# Reading a minibinder's interface on a cyanobacterial MerR-family regulator

The target is a MerR family transcriptional regulator from Cyanophyceae. The surface covered by the binder is a shallow, mixed one. On one side lies a helix carrying the target's Gln72, Glu75, Met76 and His79, ending at Gly80. On the other is a second helix with Phe117, Glu120, Met121 and Arg124. Between them runs an exposed strand, Ala109 to Asn112, bordered by a loop containing Ile103, Lys104 and Ser107.

Target sequence: MQNDFYTSTEVSTITGCSRRQLQYWRDKGVVVPTVNPSGKGRNVYYSIKELLALTLMHRLLSLGLSFEPSVQVLEMLQHGETWLFGESLEPSQSKRWMIALGIKDYSPAVLNFDRDFAIEMLERGGGILDLASDSIYQHLKRNLAEFKGEVIPSSDEYLSAGGYESVVFENVPIYSKELLRLDSGKAE

The binder is a 66-residue minibinder. Its first strand lines up beside the target strand, its first helix faces Phe117, and its later strands reach towards His79.

Starting design: ELLLQVYLNFKITEEEALEYAQEMLDLLRRRFPDPDTRIEVRMYRDDDDDDDDDVATYFFQIDVYS

Here is the predicted structure of the unmutated complex.
């Protein structure tokens, strides 16, 4: 019923992860599609659960984490916060974490956000990244709505839209497809 | 009442993982110096990440309660 599945091409458009990243992470077992047949010529399909994990990975990498620390953060959250990677875009919880980096020979640590502890970690020469479950879900919701051609009437979603100034609100299907194409063509 | 929850993972030996977890516990005790505050540690071992060495993936969940 609400078990929509997405191809690798669609996932790449939705999440911003490249097709090569998706293949690499699948091969490494980092994010494995829900439908992942072993035979050649069989398509793989991702569910919302994998889209959430990919959205997190994309965000961590975009914030400057390298691959291995990003995988560690993903694995810690998958192990300790299973609700975060659900099959619904309406999570039952909302949490804010901080990721503590670079303190002595520690791997990244994931903690509930705590202002005083964050300051202590920074004073010890470490790094802190902020991570909110709502941010992951909001980002995926926005990307899915754009992929499906839905209009998102929020002032917070107006980007510096030099390329969008010629776009007028037309009938929804045509407008949505042009936005999807423009987003895909912007990769250049 | 849960005040803070810490996740760690280490892909090293168990002895080294416990030493690093202890360093985090020491930092937490400084953050929460009240002796009535309790800190619980749970450790999980995942052998599936092992490359046939003595190294394994050790997950820690450290919970701080008031």
């Amino acid at each position: 019923m609400q078990n929509d599945f997405y191809t690798s091409t669609e996932v790449s458009t939705i999440t911003g992860c490249s097709r090569r990243q998706l293949q690499y992470w699948r091969d490494k077992g980092v994010v494995v599609p829900t439908v992942n047949p072993s035979g050649k010529g069989r398509n793989v399909y991702y569910s919302i659960k994998e889209l959430l994990a990919l959205t997190l990975m994309h965000r961590l990498l975009s914030l400057g984490l390298s691959f291995e620390p990003s995988v560690q953060v993903l694995e810690m959250l998958q192990h300790g916060e299973t609700w975060l990677f659900g099959e619904s875009l309406e999570p039952s919880q909302s949490k804010r974490w901080m990721i503590a980096l670079g303190i002595k020979d520690y791997s990244p640590a994931v903690l509930n956000f705590d202002r005083d502890f964050a300051i202590e970690m920074l004073e010890r020469g470490g790094g802190i990244l902020d991570l909110a479950s709502d941010s992951i879900y909001q980002h995926l919701k926005r990307n899915l709505a754009e992929f499906k051609g839905e209009v998102i009437p929020s002032s917070d979603e107006y980007l510096s839209a030099g390329g969008y100034e010629s776009v007028v609100f037309e009938n929804v299907p045509i407008y949505s497809k042009e936005l999807l194409r423009l987003d895909s063509g912007k990769a250049e | 009442e849960l005040l803070l929850q810490v996740y760690l993972n280490f892909k090293i030996t168990e002895e080294e993982a416990l030493e690093y977890a202890q360093e985090m516990l020491d930092l937490l005790r400084r953050r929460f110096p009240d002796p009535d505050t309790r800190i619980e540690v749970r450790m999980y071992r995942d052998d599936d990440d092992d490359d046939d060495d003595d190294v394994a993936t050790y997950f820690f969940q450290i919970d701080v309660y008031s």

Structures and binding verdicts alike are computed: each verdict comes from a predicted score for the interface, not from an experiment.

## 1. Tyr7→Pro + Asn9→Trp + Met24→Trp + Arg31→Met

In the binder's first strand, Tyr7 packed on the target's Met76, Gly80, Glu81 and Val110, hydrogen-bonded to Glu81 and the Gly80 backbone, and paired backbone to backbone with Val110. Asn9 bonded to Gln72. On the helix, Met24 lay on Phe117, and Arg31 formed salt bridges with Asp114 and Asp116. Predicted affinity was far lower, so the starting design remained the running best. The model no longer placed the binder reliably, leaving no new contacts to interpret. One plausible contributor is Pro7, which lacks the backbone N–H that strands use for pairing, but four mutations changed together.

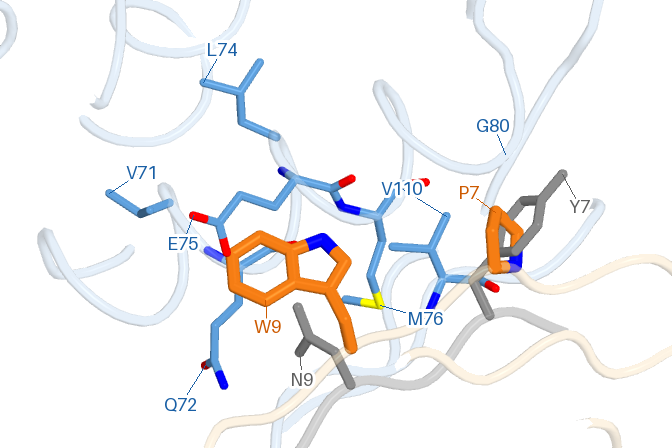
Tyr7→Pro and Asn9→Trp laid onto the earlier design's pose, with the old side chains gray, the new ones orange and target residues including Gln72, Met76, Gly80 and Val110 blue. In every panel, a dashed line is a polar contact in that particular model; the text counts only contacts that most of the models share.

## 2. Glu23→Asp + Arg31→Lys

Both mutations sat on the binder's first helix and kept the charge. Glu23 made only marginal contact with the target's Lys104 and Tyr106, while Arg31 bridged Asp114 and Asp116 and packed on Phe117. This variant, too, had a far lower predicted affinity and no dependable placement; the running best did not change. Since lysine is also positive, loss of charge cannot be the reason, and the contacts do not otherwise explain so large a drop.

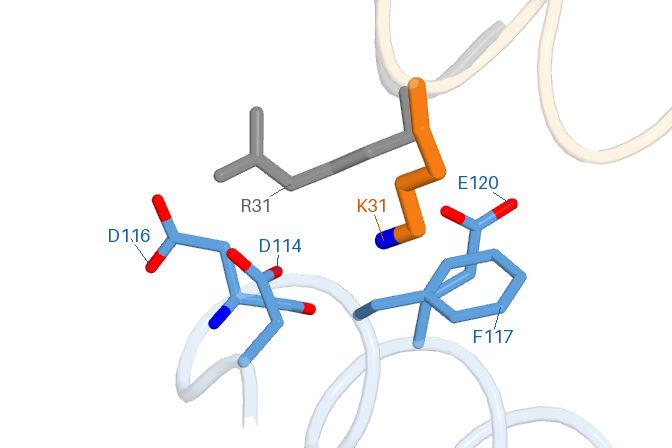
Arg31→Lys laid onto the earlier design's pose, near the target's Asp114, Asp116, Phe117 and Glu120.

## 3. Gln5→His + Val6→Asp

Gln5 paired with the target's Asn112 through its backbone, and its neighbor Val6 packed on Leu111. With both replaced, the modelled interaction became far weaker and the binding pose was lost, so neither mutation was kept. The likelier problem is Asp6, which would put a negative charge where a small apolar side chain had met a leucine, though His5 cannot be cleared.

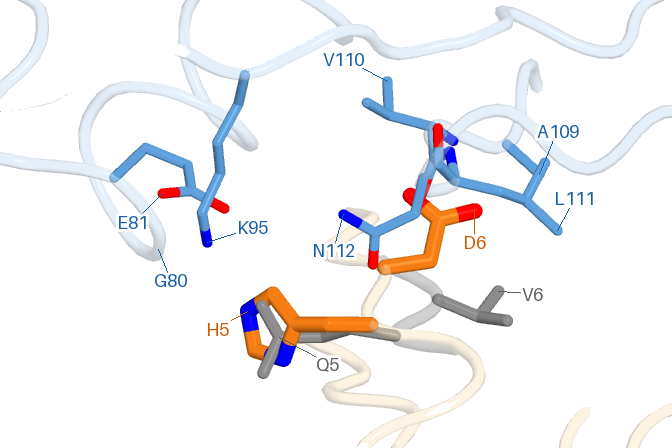
Gln5→His and Val6→Asp laid onto the earlier design's pose, with the target's Lys95, Leu111 and Asn112 among the residues drawn.

## 4. Leu4→Tyr + Met24→Ile

Leu4, near the start of the binder's first strand, packed on the target's Asn112 and Asp114; Met24 packed on Phe117 from the helix. The pair is expected to reduce affinity greatly, and the running best stood. With no trustworthy pose, the new contacts are unknown. Tyrosine is bulkier than leucine and may not fit beside Asn112, but the data do not separate it from the change at position 24.

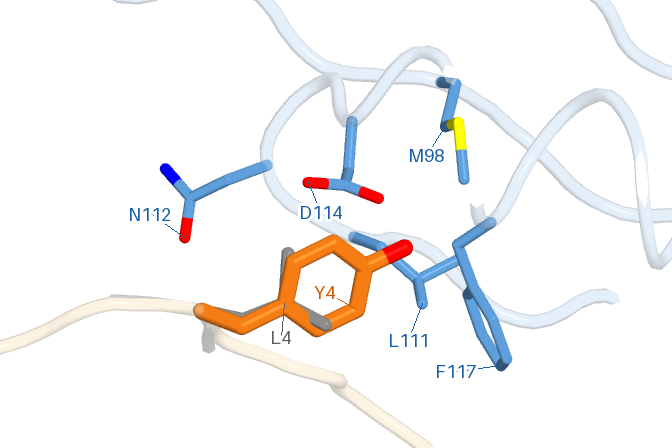
Leu4→Tyr laid onto the earlier design's pose, near the target's Leu111, Asn112, Asp114 and Phe117.

## 5. Leu4→Arg + Phe59→Tyr

Here Leu4 was replaced by a charged residue, and Phe59, on the binder's third strand, gained a hydroxyl. Phe59 had packed on the target's Glu75 and His79. Predicted affinity fell steeply, again without a settled pose, and the running best was retained. An arginine near Asp114 might look attractive on charge alone; the result suggests that this did not make up for losing an apolar side chain, if position 4 was indeed responsible.

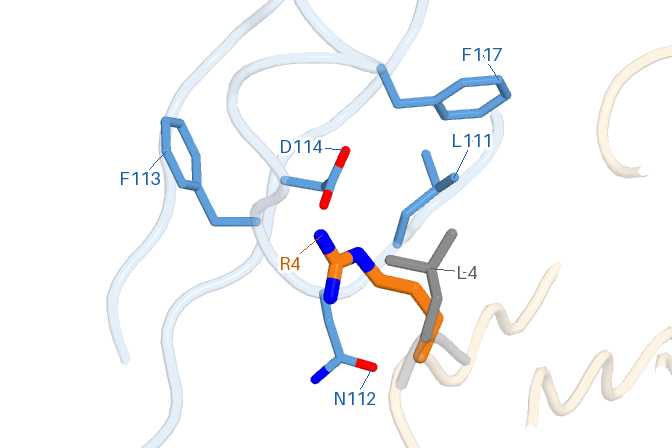
Leu4→Arg laid onto the earlier design's pose, near the target's Leu111, Asn112, Asp114 and Phe117.

## 6. Tyr7→Trp + Leu8→Pro + Asn9→Gly + Arg30→Lys

Three consecutive strand residues changed here: Tyr7 with its contacts to the target's Met76, Gly80, Glu81 and Val110; Leu8, which packed on Ala109; and Asn9, which bonded to Gln72. On the helix, Arg30 formed a salt bridge with Glu120 while sitting close to the like-charged Arg124. The modelled interaction weakened dramatically, no reliable placement emerged, and the running best carried on unchanged. Proline in the middle of a pairing strand is a reasonable suspect, though not an isolated one.

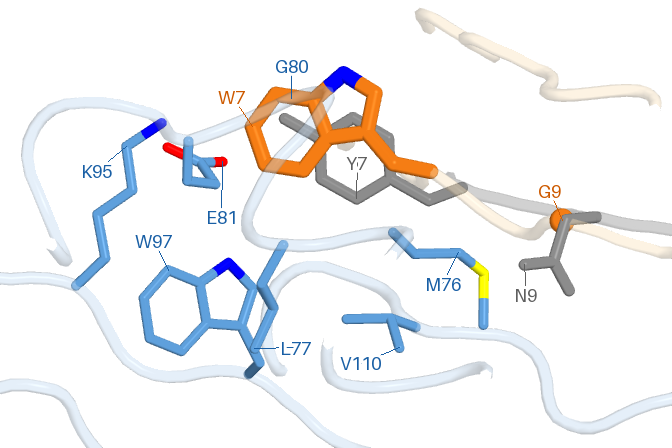
Tyr7→Trp and Asn9→Gly laid onto the earlier design's pose, with the target's Met76, Gly80, Glu81 and Val110 among the residues drawn.

## 7. Leu4→Met + Phe59→Trp

This variant revisited two positions. Leu4 packed on the target's Asn112 and Asp114, and Phe59 on Glu75 and His79. Predicted affinity increased clearly, and both mutations entered the running best. Met4 kept its earlier contacts and added Leu111; Trp59 packed on Glu75 and Met76 instead of His79. Some hydrogen bonds made by Gln5 and Asn9 disappeared, so the gain was not a simple sum of contacts. Methionine's long, apolar chain probably suits the ground beside Leu111, but the two changes were not separated.

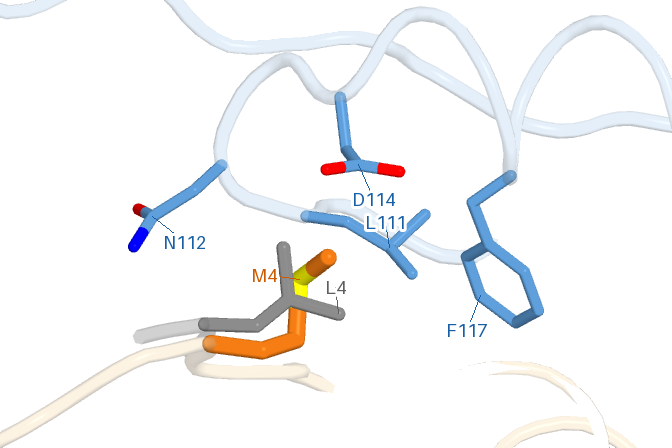
Leu4→Met near the target's Leu111, Asn112, Asp114 and Phe117.

## 8. Tyr7→Ile + Phe10→Gln + Tyr20→Leu + Met24→Ile

Besides Tyr7 and its full set of contacts, this variant altered Phe10, which packed on the target's Ser107; Tyr20, on Lys104; and Met24, on Ile103 and Phe117. Predicted affinity was lower, and the running best was not replaced. Ile7 kept its backbone pairing with Val110 and its packing on Met76, but lost Gly80, Glu81 and both side-chain hydrogen bonds. Gln10 gained a hydrogen bond to Ser107, Leu20 stayed on Lys104, and Ile24 hardly reached Ile103. The likeliest cost is at position 7, since isoleucine's side chain cannot hydrogen-bond.

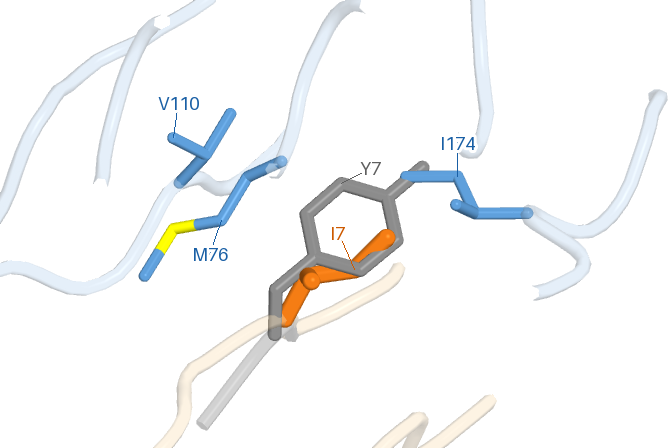
Tyr7→Ile, with the old binder laid onto the new pose, near the target's Met76 and Val110.

## 9. Phe10→Met + Glu23→Ser + Leu27→Ile + Arg30→Gln

Phe10 packed on the target's Ser107, Glu23 grazed Ile103, Leu27 lay on Phe117 and Arg124, and Arg30 bridged Glu120 close to Arg124. The combination is expected to reduce affinity, and the running best held. Met10 only skimmed Ser107, and Ser23 made slight contact with Lys104. Ile27 actually added Met121, and Gln30 exchanged its salt bridge for a hydrogen bond to Arg124. Met24 also lost Ile103. These shifts point in different directions and do not single out a culprit.

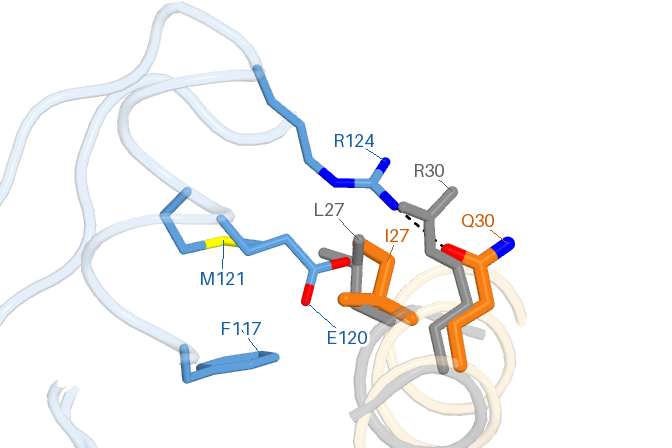
Leu27→Ile and Arg30→Gln near the target's Phe117, Glu120, Met121 and Arg124.

## 10. Val6→Glu + Tyr7→Arg + Leu8→Met

All three mutations fell on the strand beside the target's strand. Val6 packed on Leu111, Tyr7 held its usual contacts with Met76, Gly80, Glu81 and Val110, and Leu8 packed on Ala109. The modelled interaction became far weaker and lost its defined pose, so the running best was untouched. Two charged residues had replaced an apolar and an aromatic one, probably a poor trade on this mostly apolar stretch.

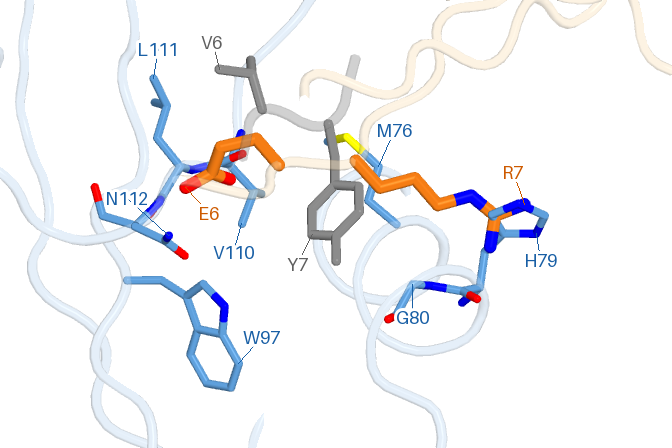
Val6→Glu and Tyr7→Arg laid onto the earlier design's pose, with the target's Met76, Gly80, Val110 and Leu111 among the residues drawn.

## 11. Phe10→Leu + Tyr20→Ser + Arg30→Gln

Phe10 packed on the target's Ser107, Tyr20 on Lys104, and Arg30 paired with Glu120 near Arg124. Predicted affinity was essentially unchanged, and the running best stayed as it was. Leu10 and Ser20 made only light contact, while Gln30 hydrogen-bonded to Arg124. Replacing Arg30 gave up an attraction to Glu120 but also removed a repulsion from Arg124, which may be why the trade came out roughly even.

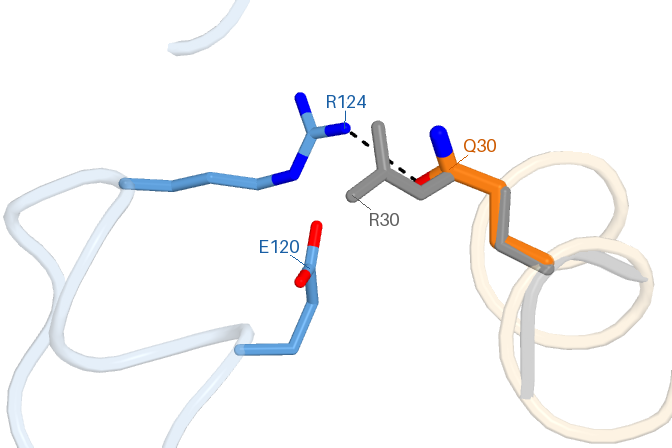
Arg30→Gln, with the old binder laid onto the new pose, near the target's Glu120 and Arg124.

## 12. Asn9→Gln + Met43→Phe + Tyr44→Thr + Trp59→Phe

In the running best, Asn9 packed on the target's Met76 and used its backbone to bond with Gln72 and Ser107. Met43 had no steady contact, Tyr44 grazed His79, and Trp59 packed on Glu75 and Met76. Predicted affinity rose clearly, and all four mutations were carried forward. Gln9 packed on Gln72 and Met76 and hydrogen-bonded to Glu75; Thr44 hydrogen-bonded to His79; Phe59 touched Glu75, Met76 and His79. Phe43 still met nothing. The longer amide of glutamine probably helps it reach Glu75, although the gain belongs to the set.

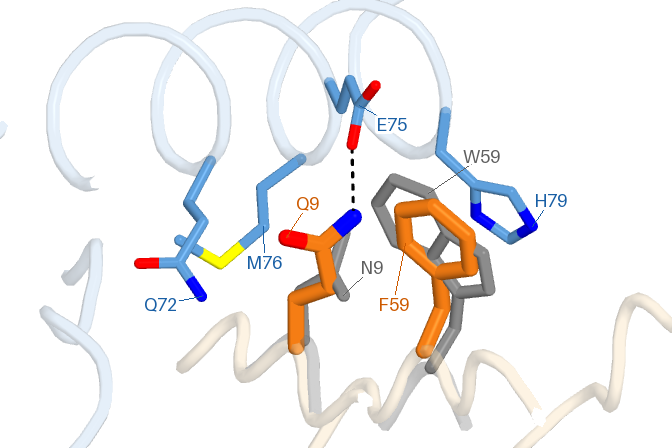
Asn9→Gln and Trp59→Phe, with the old binder laid onto the new pose, near the target's Gln72, Glu75, Met76 and His79.

## 13. Met24→Trp + Phe43→Glu

Met24 packed on the target's Phe117 and Met121, and Phe43 had no steady contact. The modelled interaction got plainly stronger, and this variant became the running best. Trp24 now packed on Ile103, Ala109, Leu111 and Met121, while Glu43 remained clear of the target. A large aromatic side chain filling this apolar area is the natural explanation, though an indirect effect of Glu43 cannot be excluded.

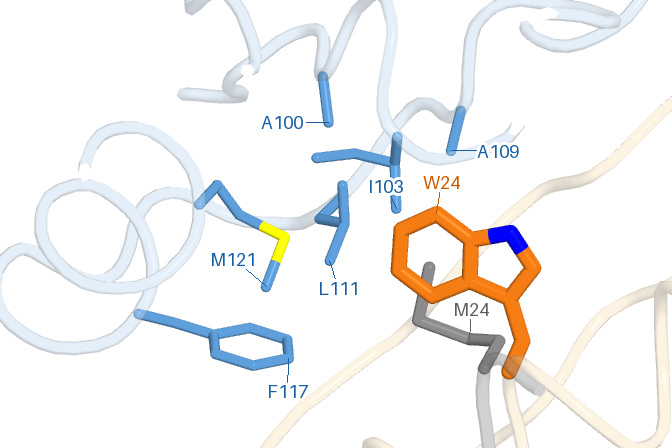
Met24→Trp near the target's Ile103, Ala109, Leu111, Phe117 and Met121.

## 14. Met4→Lys + Phe10→Leu

Met4 packed on the target's Leu111, Asn112 and Asp114; Phe10 merely brushed Ser107. Predicted affinity was far lower, and the running best kept both original residues. Lys4 did form a salt bridge with Asp114 and touched Phe117, but it left Leu111 and Asn112. Leu10 brushed Ser107 much as before. The new salt bridge apparently did not repay the lost apolar packing.

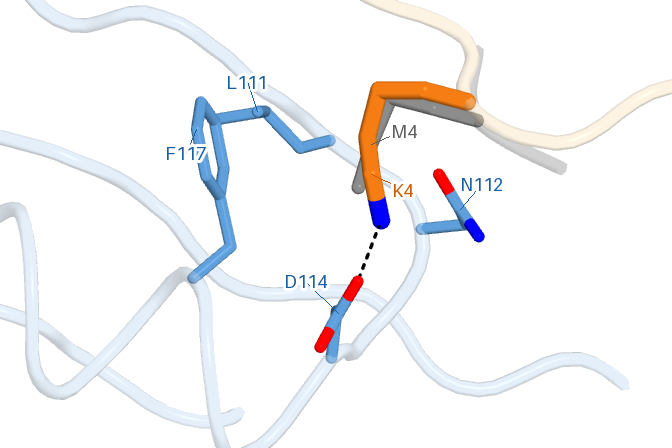
Met4→Lys near the target's Leu111, Asn112, Asp114 and Phe117.

## 15. Tyr7→Glu + Lys11→Arg + Leu28→Met

Tyr7 had its full set of contacts, Lys11 barely met the target's Glu68, and Leu28 packed on Phe117. The variant is expected to bind less well, so the running best remained in place. Glu7 retained Met76 and the backbone pairing with Val110 but lost Gly80, Glu81 and its side-chain hydrogen bonds. Arg11 gained a salt bridge with Glu75, and Met28 still packed on Phe117. The loss of tyrosine's aromatic ring and hydrogen bonds is the likeliest reason.

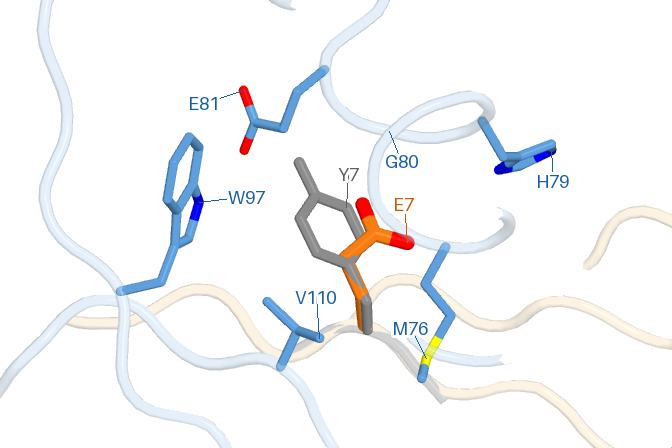
Tyr7→Glu near the target's Met76, Gly80, Glu81 and Val110.

## 16. Tyr7→Phe + Leu8→Ile + Arg31→Gln

Tyr7 was reduced to its plain aromatic counterpart. Leu8 packed on the target's Ala109, and Arg31 bridged Asp114 while packing on Phe117. Predicted affinity decreased, and the running best was kept. Phe7 preserved all of the packing and the backbone pairing but lost the hydrogen bonds to Gly80 and Glu81. Ile8 still met Ala109, and Gln31 kept Phe117 without the salt bridge. The lost polar contacts at positions 7 and 31 probably account for the drop, in unknown shares.

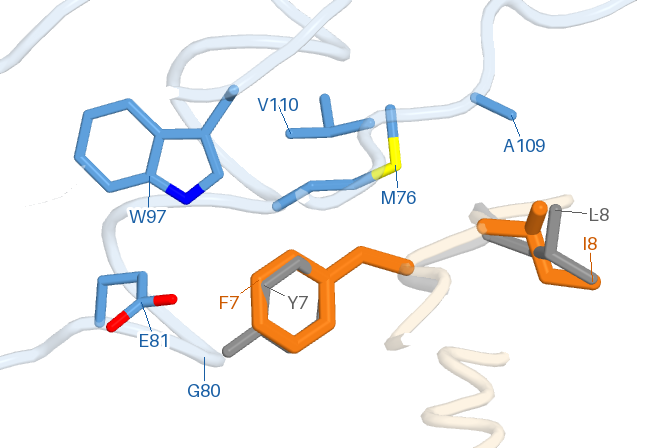
Tyr7→Phe and Leu8→Ile near the target's Met76, Gly80, Glu81, Ala109 and Val110.

## 17. Phe32→Trp + Arg38→Glu + Asp46→Asn

None of these three binder residues had steady contact with the target: Phe32 sat in a loop after the helix, Arg38 and Asp46 on the second strand. Predicted affinity was clearly higher, and all three mutations joined the running best. Trp32 came just within reach of Asp114 and Phe117, while Glu38 and Asn46 still touched nothing. Such slight contacts do not explain the improvement.

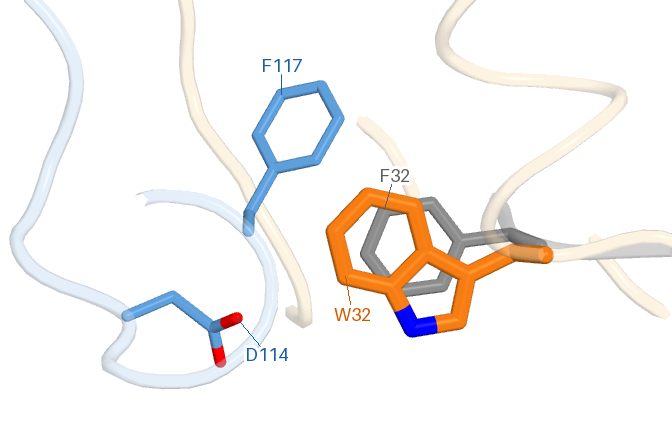
Phe32→Trp near the target's Asp114 and Phe117.

## 18. Gln5→Arg + Tyr20→Glu

Gln5 paired with the target's Asn112 through its backbone, and Tyr20 packed on Lys104 and Tyr106. Predicted affinity barely moved, and the running best was left as it stood. Arg5 kept the backbone pairing but lay close to the like-charged Lys95. Glu20 formed a salt bridge with Lys104 while sitting near the like-charged Asp105. Favorable and unfavorable charge effects may roughly have cancelled.

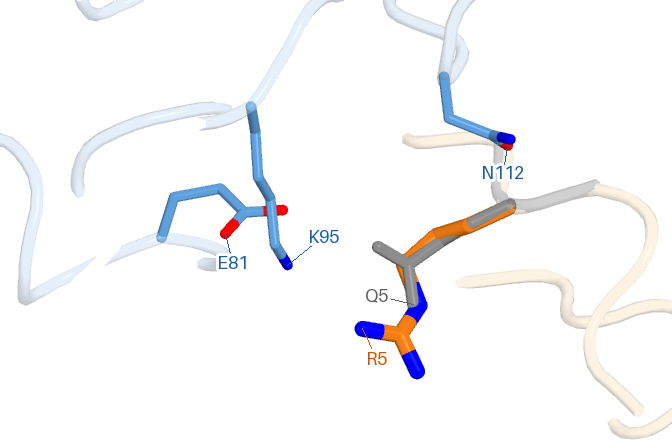
Gln5→Arg near the target's Glu81, Lys95 and Asn112.

## The best design and what this target wants

The overall best was the design from variant 17, with a far higher predicted affinity than the starting design.

Best design: ELLMQVYLQFKITEEEALEYAQEWLDLLRRRWPDPDTEIEVRETRNDDDDDDDDVATYFFQIDVYS

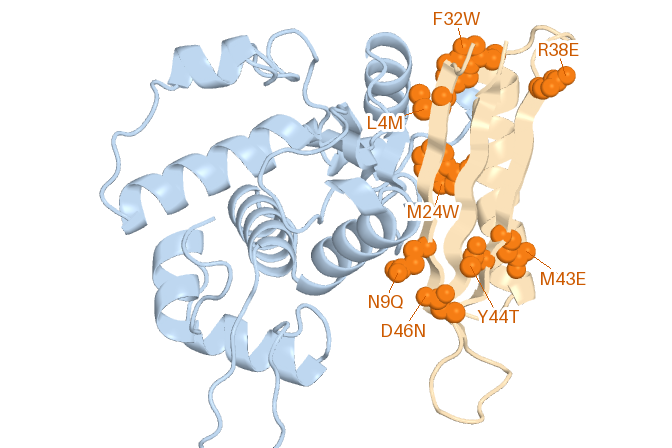
The whole final complex, with the target pale blue, the binder pale orange and the side chains that differ from the start shown as orange spheres.

The predictions favor a binder whose first strand pairs with the target's Ala109–Asn112 strand. Position 7 is the most consistent: tyrosine combines packing on Met76 and Val110 with hydrogen bonds to Gly80 and Glu81, and every variant that replaced it did worse, always alongside other changes. Position 4 wants a flexible, apolar side chain. Methionine appeared in a gain, whereas tyrosine, arginine and lysine all appeared in large losses, even where lysine reached Asp114. Position 6 seems to need a small apolar residue against Leu111, as both acidic replacements came with large losses. At position 9, glutamine looks suited to Gln72, Glu75 and Met76.

On the helix, tryptophan at position 24 is favored for the apolar area around Ile103, Ala109 and Met121, provided the strand is intact. Arginine at position 31 is worth keeping near Asp114 and Asp116, though it was never tested alone. An aromatic at position 59 suits Glu75 and Met76; both phenylalanine and tryptophan featured in gains. Positions 5, 20 and 30 look more tolerant, since some substitutions there left the prediction nearly unchanged.

What to avoid, on this evidence, is proline in the pairing strand, charge in place of its apolar contacts, and trading a well-packed side chain for a lone salt bridge. Because mutations almost always came in groups, these are leanings to test one at a time.